The site examined here, on DNA topoisomerase IV from Apibacter (the sequence may be a single domain), poses a problem of mixed chemistry. Its strands and loops set isoleucines among acidic and basic side chains, so a binder must cover hydrocarbon while accommodating charges of both signs. The binder is a nanobody (VHH), numbered sequentially like the target and not by an antibody scheme. All structures and binding outcomes are computed predictions, not measurements.

Target sequence: MNKTIFFLFFICSCILHAQNKNLTCLDFTKGEFKSINDDNATLSSIIIRNGQKQLEITNQEYTYKKIHWLNDCDYSLFFSKKDSKKDPFKKYINHNGGIIVKMVKIENDVLYYKTSYFDGKKEVTSSGRLIKISNNSSFN

Starting nanobody: EVKLVESGGGLVQPGGSLRLSCAASGSTFIIKLMGWYRQTPGKQRDLVADITSDGTANYGDSVKGRFTISRDNTKNTVYLQMNSLKPEDTAVYYCYGYLSAGRQYWGQGTQVTVSS

The predicted pose of the binder on its target:
């Protein structure tokens, strides 16, 4: 009779749930976030979103933008009327589709994105990330 | 009402280590984001590291791999372990906290000097 190796262990099925947060694009439509520019990590802002607008806080300066969703994950940002009224460049951006933001990936509570806009001569691109801080979406 | 109090700065030789601590008082809620910025004269404050209450850490490029941020949520305290210090790490280090709804708090700063 063939005697086998036997088995082994009881497995620890310690599924390492450690840090795996299964966030999706929906989790980034509302809430509070830290936004960080990949080209210069010292450039960062607090972003508060309610789904249709976002407040951006950079070095105590407050900027409001409108969010136009292109799909579940991608959107365009438009400068508010207040911020663009006397700024021809911001008006130009708004007239030409705003700042387009496309999701690249989500890992845990971090969404990685790329932005683009046309400055009149070329497409200007950048990348960054949003780190989710909370679900609170109140501002104003 | 929320106060951030830093400690642990000082003078150290290149290659040395320091550990900064910052305790928040005046809040019964966990501070959602805590971290450290640094500033040299004539420049803006640069992000060194921050960490969410859930433990997600982010580092500035020049310190990644050498500095480690951590926090104790029960004490609303954030720590920065700074290893392999270089003269370019010399700055005033400011504790930062974000509670909610645009409410941000800054400490008074602690000097870190890395010099032979």
């Amino acid at each position: 009779m063939n005697k086998t190796i036997f088995f082994l262990f009881f497995i620890c099925s310690c599924i390492l749930h450690a840090q795996n947060k299964n966030l999706t694009c929906l989790d980034f439509t509302k809430g509070e976030f830290k936004s960080i520019n990949d080209d210069n990590a010292t450039l960062s802002s607090i972003i508060i979103r309610n789904g249709q607008k976002q407040l951006e806080i950079t070095n105590q300066e407050y900027t409001y933008k409108k969010i136009h969703w292109l799909n579940d994950c991608d959107y365009s940002l438009f400068f508010s009327k207040k911020d663009s009224k006397k700024d021809p460049f911001k008006k130009y951006i708004n007239h030409n589709g705003g700042i387009i933001v496309k999701m690249v990936k989500i890992e845990n509570d971090v969404l990685y994105y790329k932005t683009s806009y046309f400055d009149g001569k070329k497409e200007v691109t950048s990348s960054g990330r949003l780190i989710k801080i909370s679900n609170n979406s109140s501002f104003n | 009402e929320v106060k951030l109090v830093e400690s642990g700065g000082g003078l150290v030789q290149p290659g040395g280590s320091l550990r900064l601590s910052c305790a928040a008082s005046g809040s019964t809620f966990i501070i959602k984001l805590m971290g450290w910025y640094r500033q040299t004269p004539g420049k803006q404050r640069d992000l060194v590291a921050d960490i969410t209450s859930d433990g997600t850490a982010n580092y500035g490029d020049s310190v990644k791999g050498r500095f480690t941020i951590s926090r104790d949520n029960t004490k609303n305290t954030v720590y920065l372990q700074m290893n392999s210090l270089k003269p370019e790490d010399t700055a005033v280090y400011y504790c930062y906290g974000y509670l909610s709804a645009g409410r941000q708090y800054w400490g008074q700063g602690t000097q870190v000097t890395v010099s032979s």

At the outset, the nanobody's CDR1 rests against target Ile133, CDR2 pairs with target Lys34, and CDR3 meets target Glu32, with framework residues adding further contacts. Each trial makes one mutation in the best design so far and is judged against that design. Only improvements are carried forward.

## Trial 1: p.Ala101Trp

Taken on its own, p.Ala101Trp appears to disfavor binding. Ala101, in CDR3, hydrogen-bonds to target Glu32 through its backbone. Tryptophan keeps that bond and adds packing on target Ile48 and Phe139, so the contacts alone do not explain the decline.

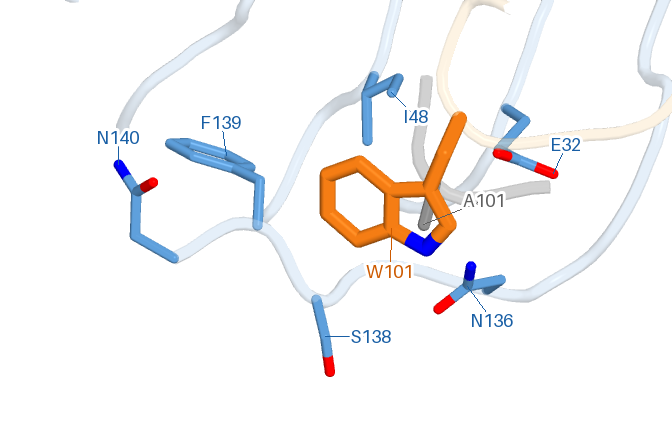
The p.Ala101Trp site with target Glu32, Ile48 and Phe139; in close-ups, the old side chain is gray, the new one orange and target residues blue. Only one of the repeated predictions is pictured each time, with dashes for its possible hydrogen bonds; the text goes by what most predictions agree on, which may be fewer bonds.

## Trial 2: p.Ala101Tyr

With p.Ala101Tyr, the binder is expected to bind less tightly. Tyrosine retains the backbone bond and both packs against and hydrogen-bonds to target Asn136, but framework Tyr37 loses its bond to target Ser44. Both aromatic replacements suggest that bulk here is hard to accommodate.

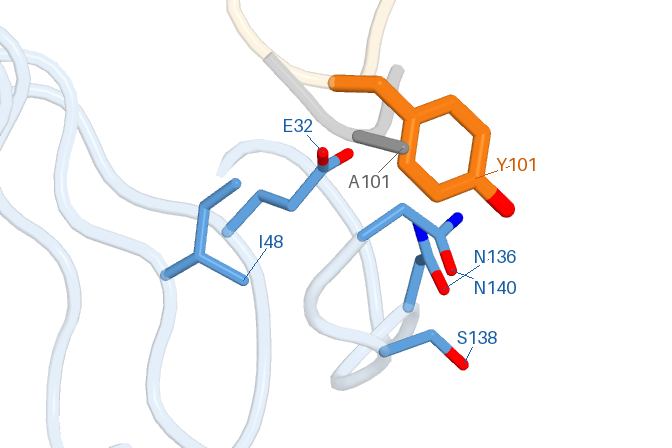
The p.Ala101Tyr site with target Glu32, Ile48 and Asn136.

## Trial 3: p.Gly102Lys

If the binder is given p.Gly102Lys, it will likely bind the target better, and the mutation is carried forward. This CDR3 lysine only grazes target Tyr62, and the glycine had little contact either. The benefit is probably indirect: the pose shifts, binder Lys32 forms a salt bridge with target Glu32, and CDR2 reaches target Gln19 and Lys21, although binder Thr56 and Ala101 each give up a hydrogen bond.

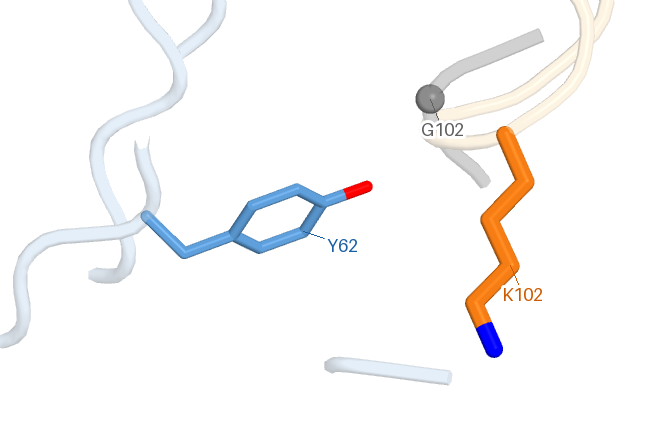
The p.Gly102Lys site with target Tyr62, the old binder superimposed on the new pose.

## Trial 4: p.Asp50Ala

On its own, p.Asp50Ala appears to disfavor binding. In the current pose, Asp50 of CDR2 only brushes target Lys34 and Ile36, and alanine only brushes target Ile131. However, binder Tyr37 loses its hydrogen bond to target Lys34, and binder Asp54 its salt bridge to target Lys21. The carboxylate at 50 may help position Lys34.

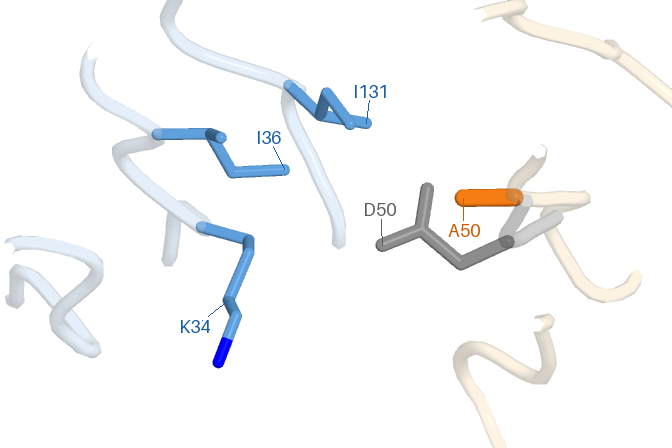
The p.Asp50Ala site with target Lys34, Ile36 and Ile131.

## Trial 5: p.Tyr98Lys

With p.Tyr98Lys, the binder is expected to bind far less tightly. Tyr98, in CDR3, hydrogen-bonds to target Glu32 and packs against it, Ile46 and Ile133. With lysine, no reliable complex is predicted. A charge complementary to the glutamate seems no substitute for a ring covering the isoleucines.

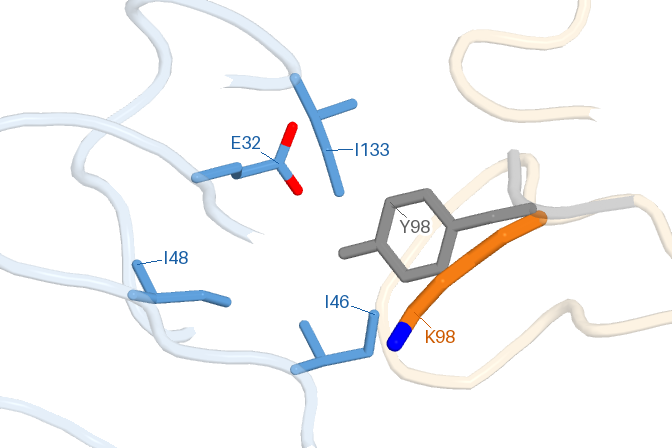
The p.Tyr98Lys variant superimposed on the earlier pose, with target Glu32, Ile46 and Ile133.

## Trial 6: p.Asp50Phe

Given p.Asp50Phe, the binder will likely bind the target worse. Phenylalanine packs against target Lys34, Ile36 and Ile131, making more contact than aspartate does. Yet binder Tyr37 again loses its bond to Lys34, which suggests that negative charge near this lysine is worth more than added packing.

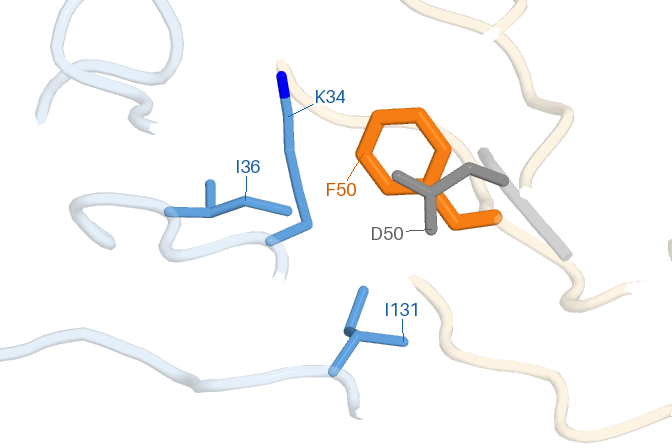
The p.Asp50Phe site with target Lys34, Ile36 and Ile131.

## Trial 7: p.Tyr96Pro

Taken alone, p.Tyr96Pro appears to disfavor binding strongly. Tyr96, at the base of CDR3, has only marginal contact with target Lys34 and Ile46, yet the variant cannot be placed with confidence. Proline lacks an amide hydrogen and constrains the backbone, so it may distort the strand leading into the loop.

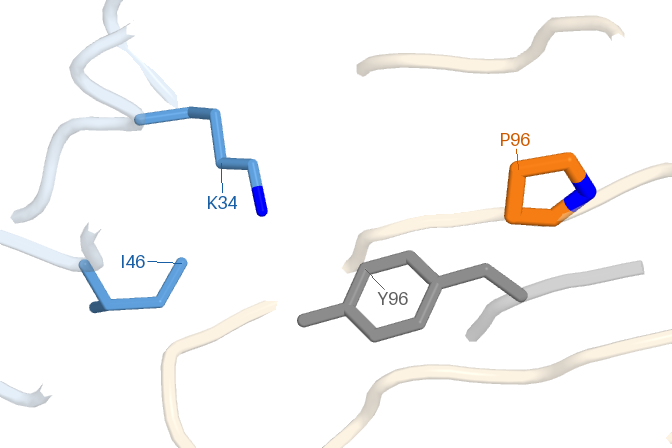
The p.Tyr96Pro site with target Lys34 and Ile46.

## Trial 8: p.Lys32Arg

With p.Lys32Arg, the binder is expected to bind less tightly. Arginine preserves this CDR1 residue's salt bridge to target Glu32 and its packing on target Ile133. The losses are distant, at target Ile15 and Gln19, and the local contacts offer no explanation.

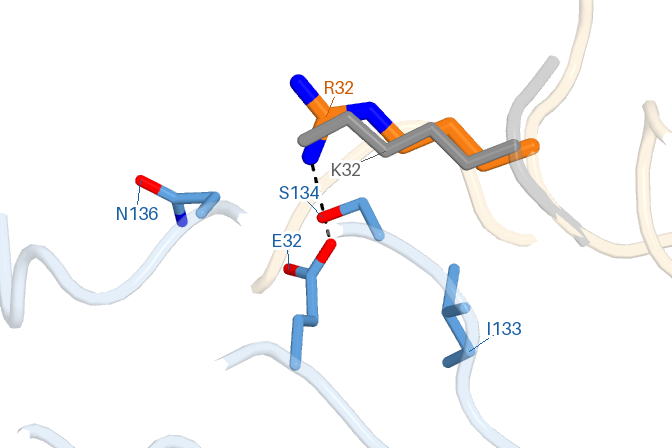
The p.Lys32Arg site with target Glu32 and Ile133.

## Trial 9: p.Ala101Gly

If the binder is given p.Ala101Gly, it will likely bind no differently, so alanine stays. Alanine now makes only slight contact, whereas glycine, in a shifted pose, restores the backbone bond to target Glu32. Binder Ser100 gains hydrogen bonds to target Glu32 and Asn136, while binder Lys32 loses its salt bridge. These changes plausibly cancel.

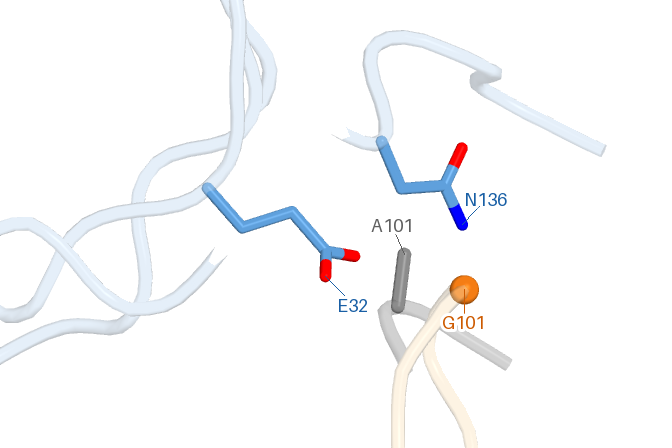
The p.Ala101Gly site with target Glu32 and Asn136, the old binder superimposed on the new pose.

## Trial 10: p.Lys32Thr

By itself, p.Lys32Thr appears to disfavor binding strongly. The short, neutral threonine forms no salt bridge with target Glu32 and scarcely reaches target Ile133. The pose shifts, taking binder Asp54 from target Lys21 toward the like charge of target Asp109. Since trial 9 tolerates losing the Glu32 bridge, lysine's packing probably matters as well as its charge.

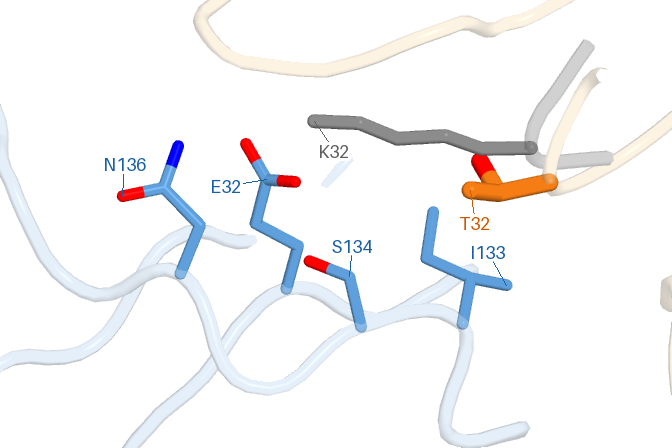
The p.Lys32Thr site with target Glu32 and Ile133.

## Trial 11: p.Thr56Ile

With p.Thr56Ile, the binder is expected to bind about as tightly, and the mutation is set aside. Thr56, in CDR2, hydrogen-bonds to target Lys21 and lies against target Asp109. Isoleucine instead packs on target Ile131 in a shifted pose, apparently an even trade of polar for nonpolar contact.

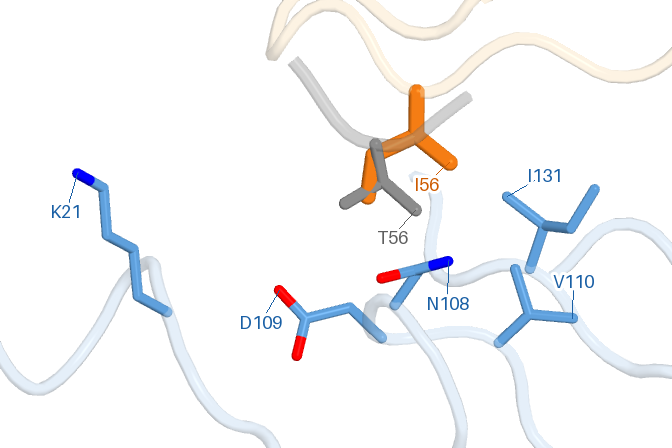
The p.Thr56Ile site with target Lys21, Asp109 and Ile131.

## Trial 12: p.Tyr96Met

Given p.Tyr96Met, the binder will likely bind much as before, so tyrosine is retained. The pose shifts, and methionine makes no persistent target contact. The ring thus seems dispensable, which supports a backbone explanation for the proline result.

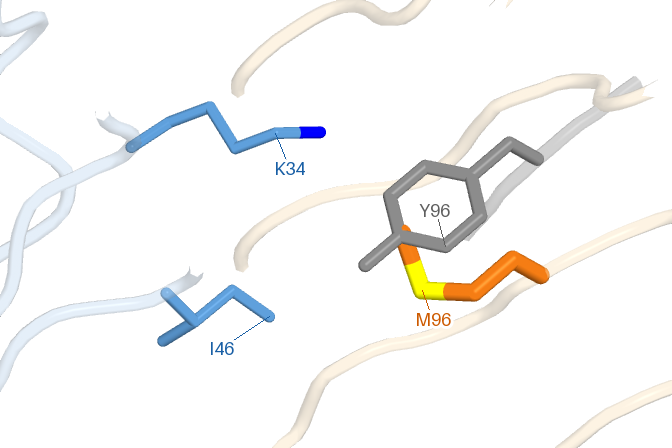
The p.Tyr96Met site with target Lys34 and Ile46.

## Trial 13: p.Asn58Gln

Taken on its own, p.Asn58Gln appears to favor binding, and it is carried forward. Asn58, in CDR2, hydrogen-bonds to target Arg129 and packs on target Ile131. Glutamine keeps both interactions and extends the packing to target Ile36, Val110 and Arg129. Its extra methylene probably lets it cover this nonpolar patch without sacrificing the amide's bond, outweighing contacts lost by binder Gly55 and Thr56.

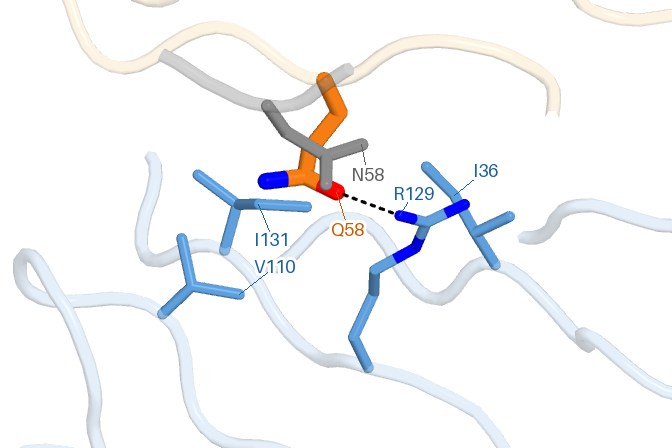
The p.Asn58Gln site with target Ile36, Val110, Arg129 and Ile131.

## Trial 14: p.Ser100Gly

With p.Ser100Gly, the binder is expected to bind about as tightly, and serine stays. Both residues make only glancing contact with target Glu32 from CDR3. Binder Lys32 loses its salt bridge but gains packing on target Ser134, while the backbone of binder Ala101 switches from target Tyr62 to Glu32. The hydroxyl appears to contribute little.

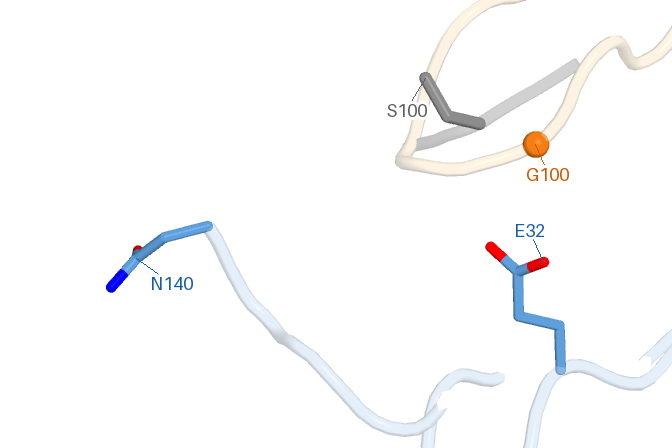
The p.Ser100Gly site with target Glu32 and Asn140.

## Trial 15: p.Tyr98Ser

If the binder is given p.Tyr98Ser, it will likely bind far worse, and no dependable pose emerges. Serine has a hydroxyl but lacks the reach and surface with which tyrosine engages target Glu32, Ile46 and Ile133. As with lysine, the missing ring is the probable cause.

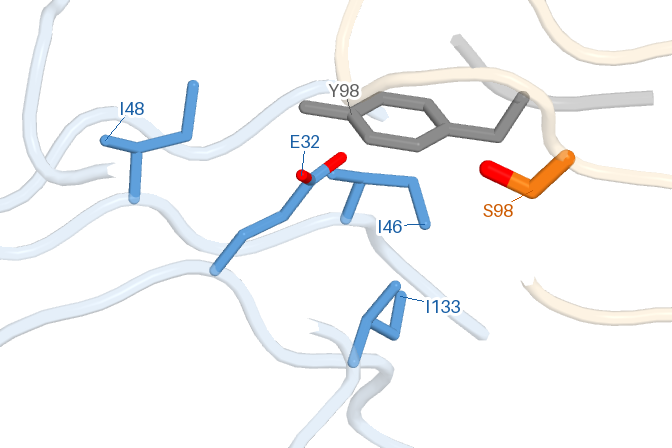
The p.Tyr98Ser site with target Glu32, Ile46 and Ile133.

## Trial 16: p.Leu33Lys

On its own, p.Leu33Lys appears to disfavor binding strongly. Leu33, in CDR1, packs against target Lys34 and Ile133, whereas the lysine variant has no reliable placement. It would presumably put a charge against hydrocarbon and beside another positive charge.

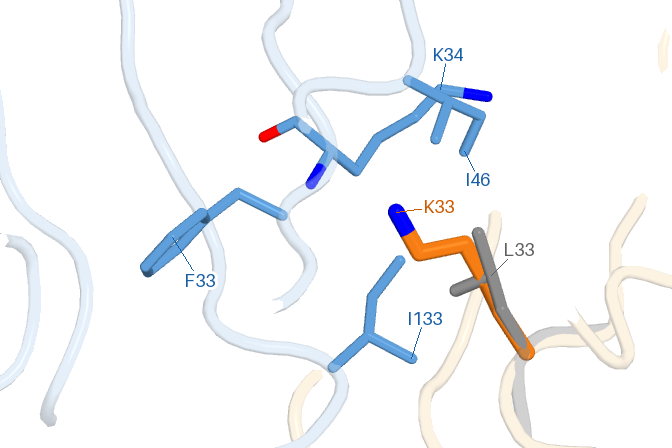
The p.Leu33Lys variant superimposed on the earlier pose, with target Lys34, Ile46 and Ile133.

## Trial 17: p.Leu33Asn

With p.Leu33Asn, the binder is expected to bind far less tightly, and its position on the target is again uncertain. Asparagine is neutral and close to leucine in size, so repulsion cannot account for both results. The likelier common cause is lost nonpolar packing against target Ile133 and the aliphatic stem of Lys34.

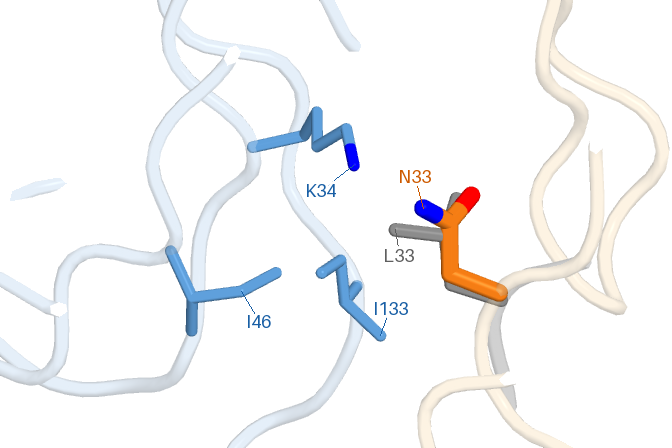
The p.Leu33Asn site with target Lys34, Ile46 and Ile133.

## Trial 18: p.Asp54Arg

Given p.Asp54Arg, the binder will likely bind the target better, and the mutation is kept. Asp54, in CDR2, forms a salt bridge with target Lys21. Arginine instead pairs with target Asp109 and hydrogen-bonds to the backbone of target Lys132 and Ile133, while binder Thr56 regains its bond to Asp109. The guanidinium group's ability to serve several acceptors at once probably outweighs some packing lost by binder Leu33 and Leu47.

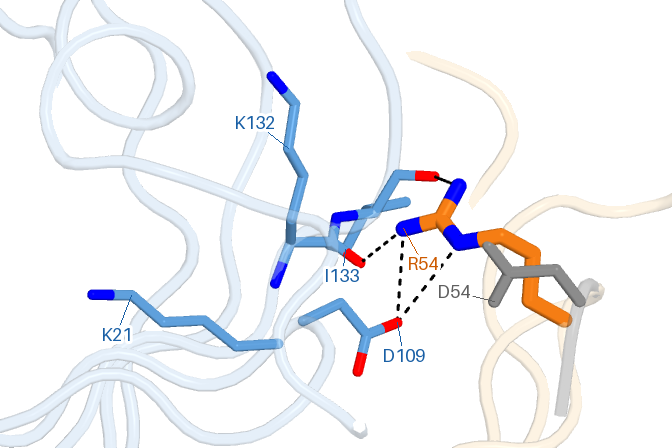
The p.Asp54Arg site with target Lys21, Asp109, Lys132 and Ile133.

## What the predictions favor

The best design overall carries p.Asp54Arg/p.Asn58Gln/p.Gly102Lys. It is predicted to bind far better than the starting nanobody, through a confidently modelled interface.

Final nanobody: EVKLVESGGGLVQPGGSLRLSCAASGSTFIIKLMGWYRQTPGKQRDLVADITSRGTAQYGDSVKGRFTISRDNTKNTVYLQMNSLKPEDTAVYYCYGYLSAKRQYWGQGTQVTVSS

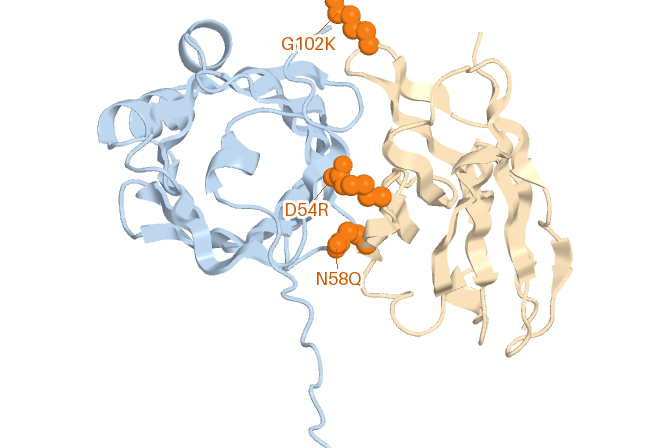
The final complex, with the target pale blue, the binder pale orange and side chains that differ from the start as orange spheres.

The predictions place the core of the interface around target Ile133 and Glu32, engaged by binder positions 32, 33 and 98. They favor lysine at 32, a nonpolar residue such as leucine at 33, and tyrosine at 98, whose ring covers the isoleucines while its hydroxyl can bond to the glutamate. In CDR2 they favor aspartate at 50 opposite target Lys34, arginine at 54 for target Asp109 and the nearby backbone, and glutamine at 58 to span target Ile36, Arg129 and Ile131. Lysine is preferred to glycine at 102, probably for its effect on the pose.

Binder positions 56, 96 and 100 tolerate some change, as does 101 if it stays small. The predictions argue against polar replacements at 33, removing the ring at 98, threonine or even arginine at 32, nonpolar residues at 50, proline at 96, and large aromatics at 101, even though these add contacts.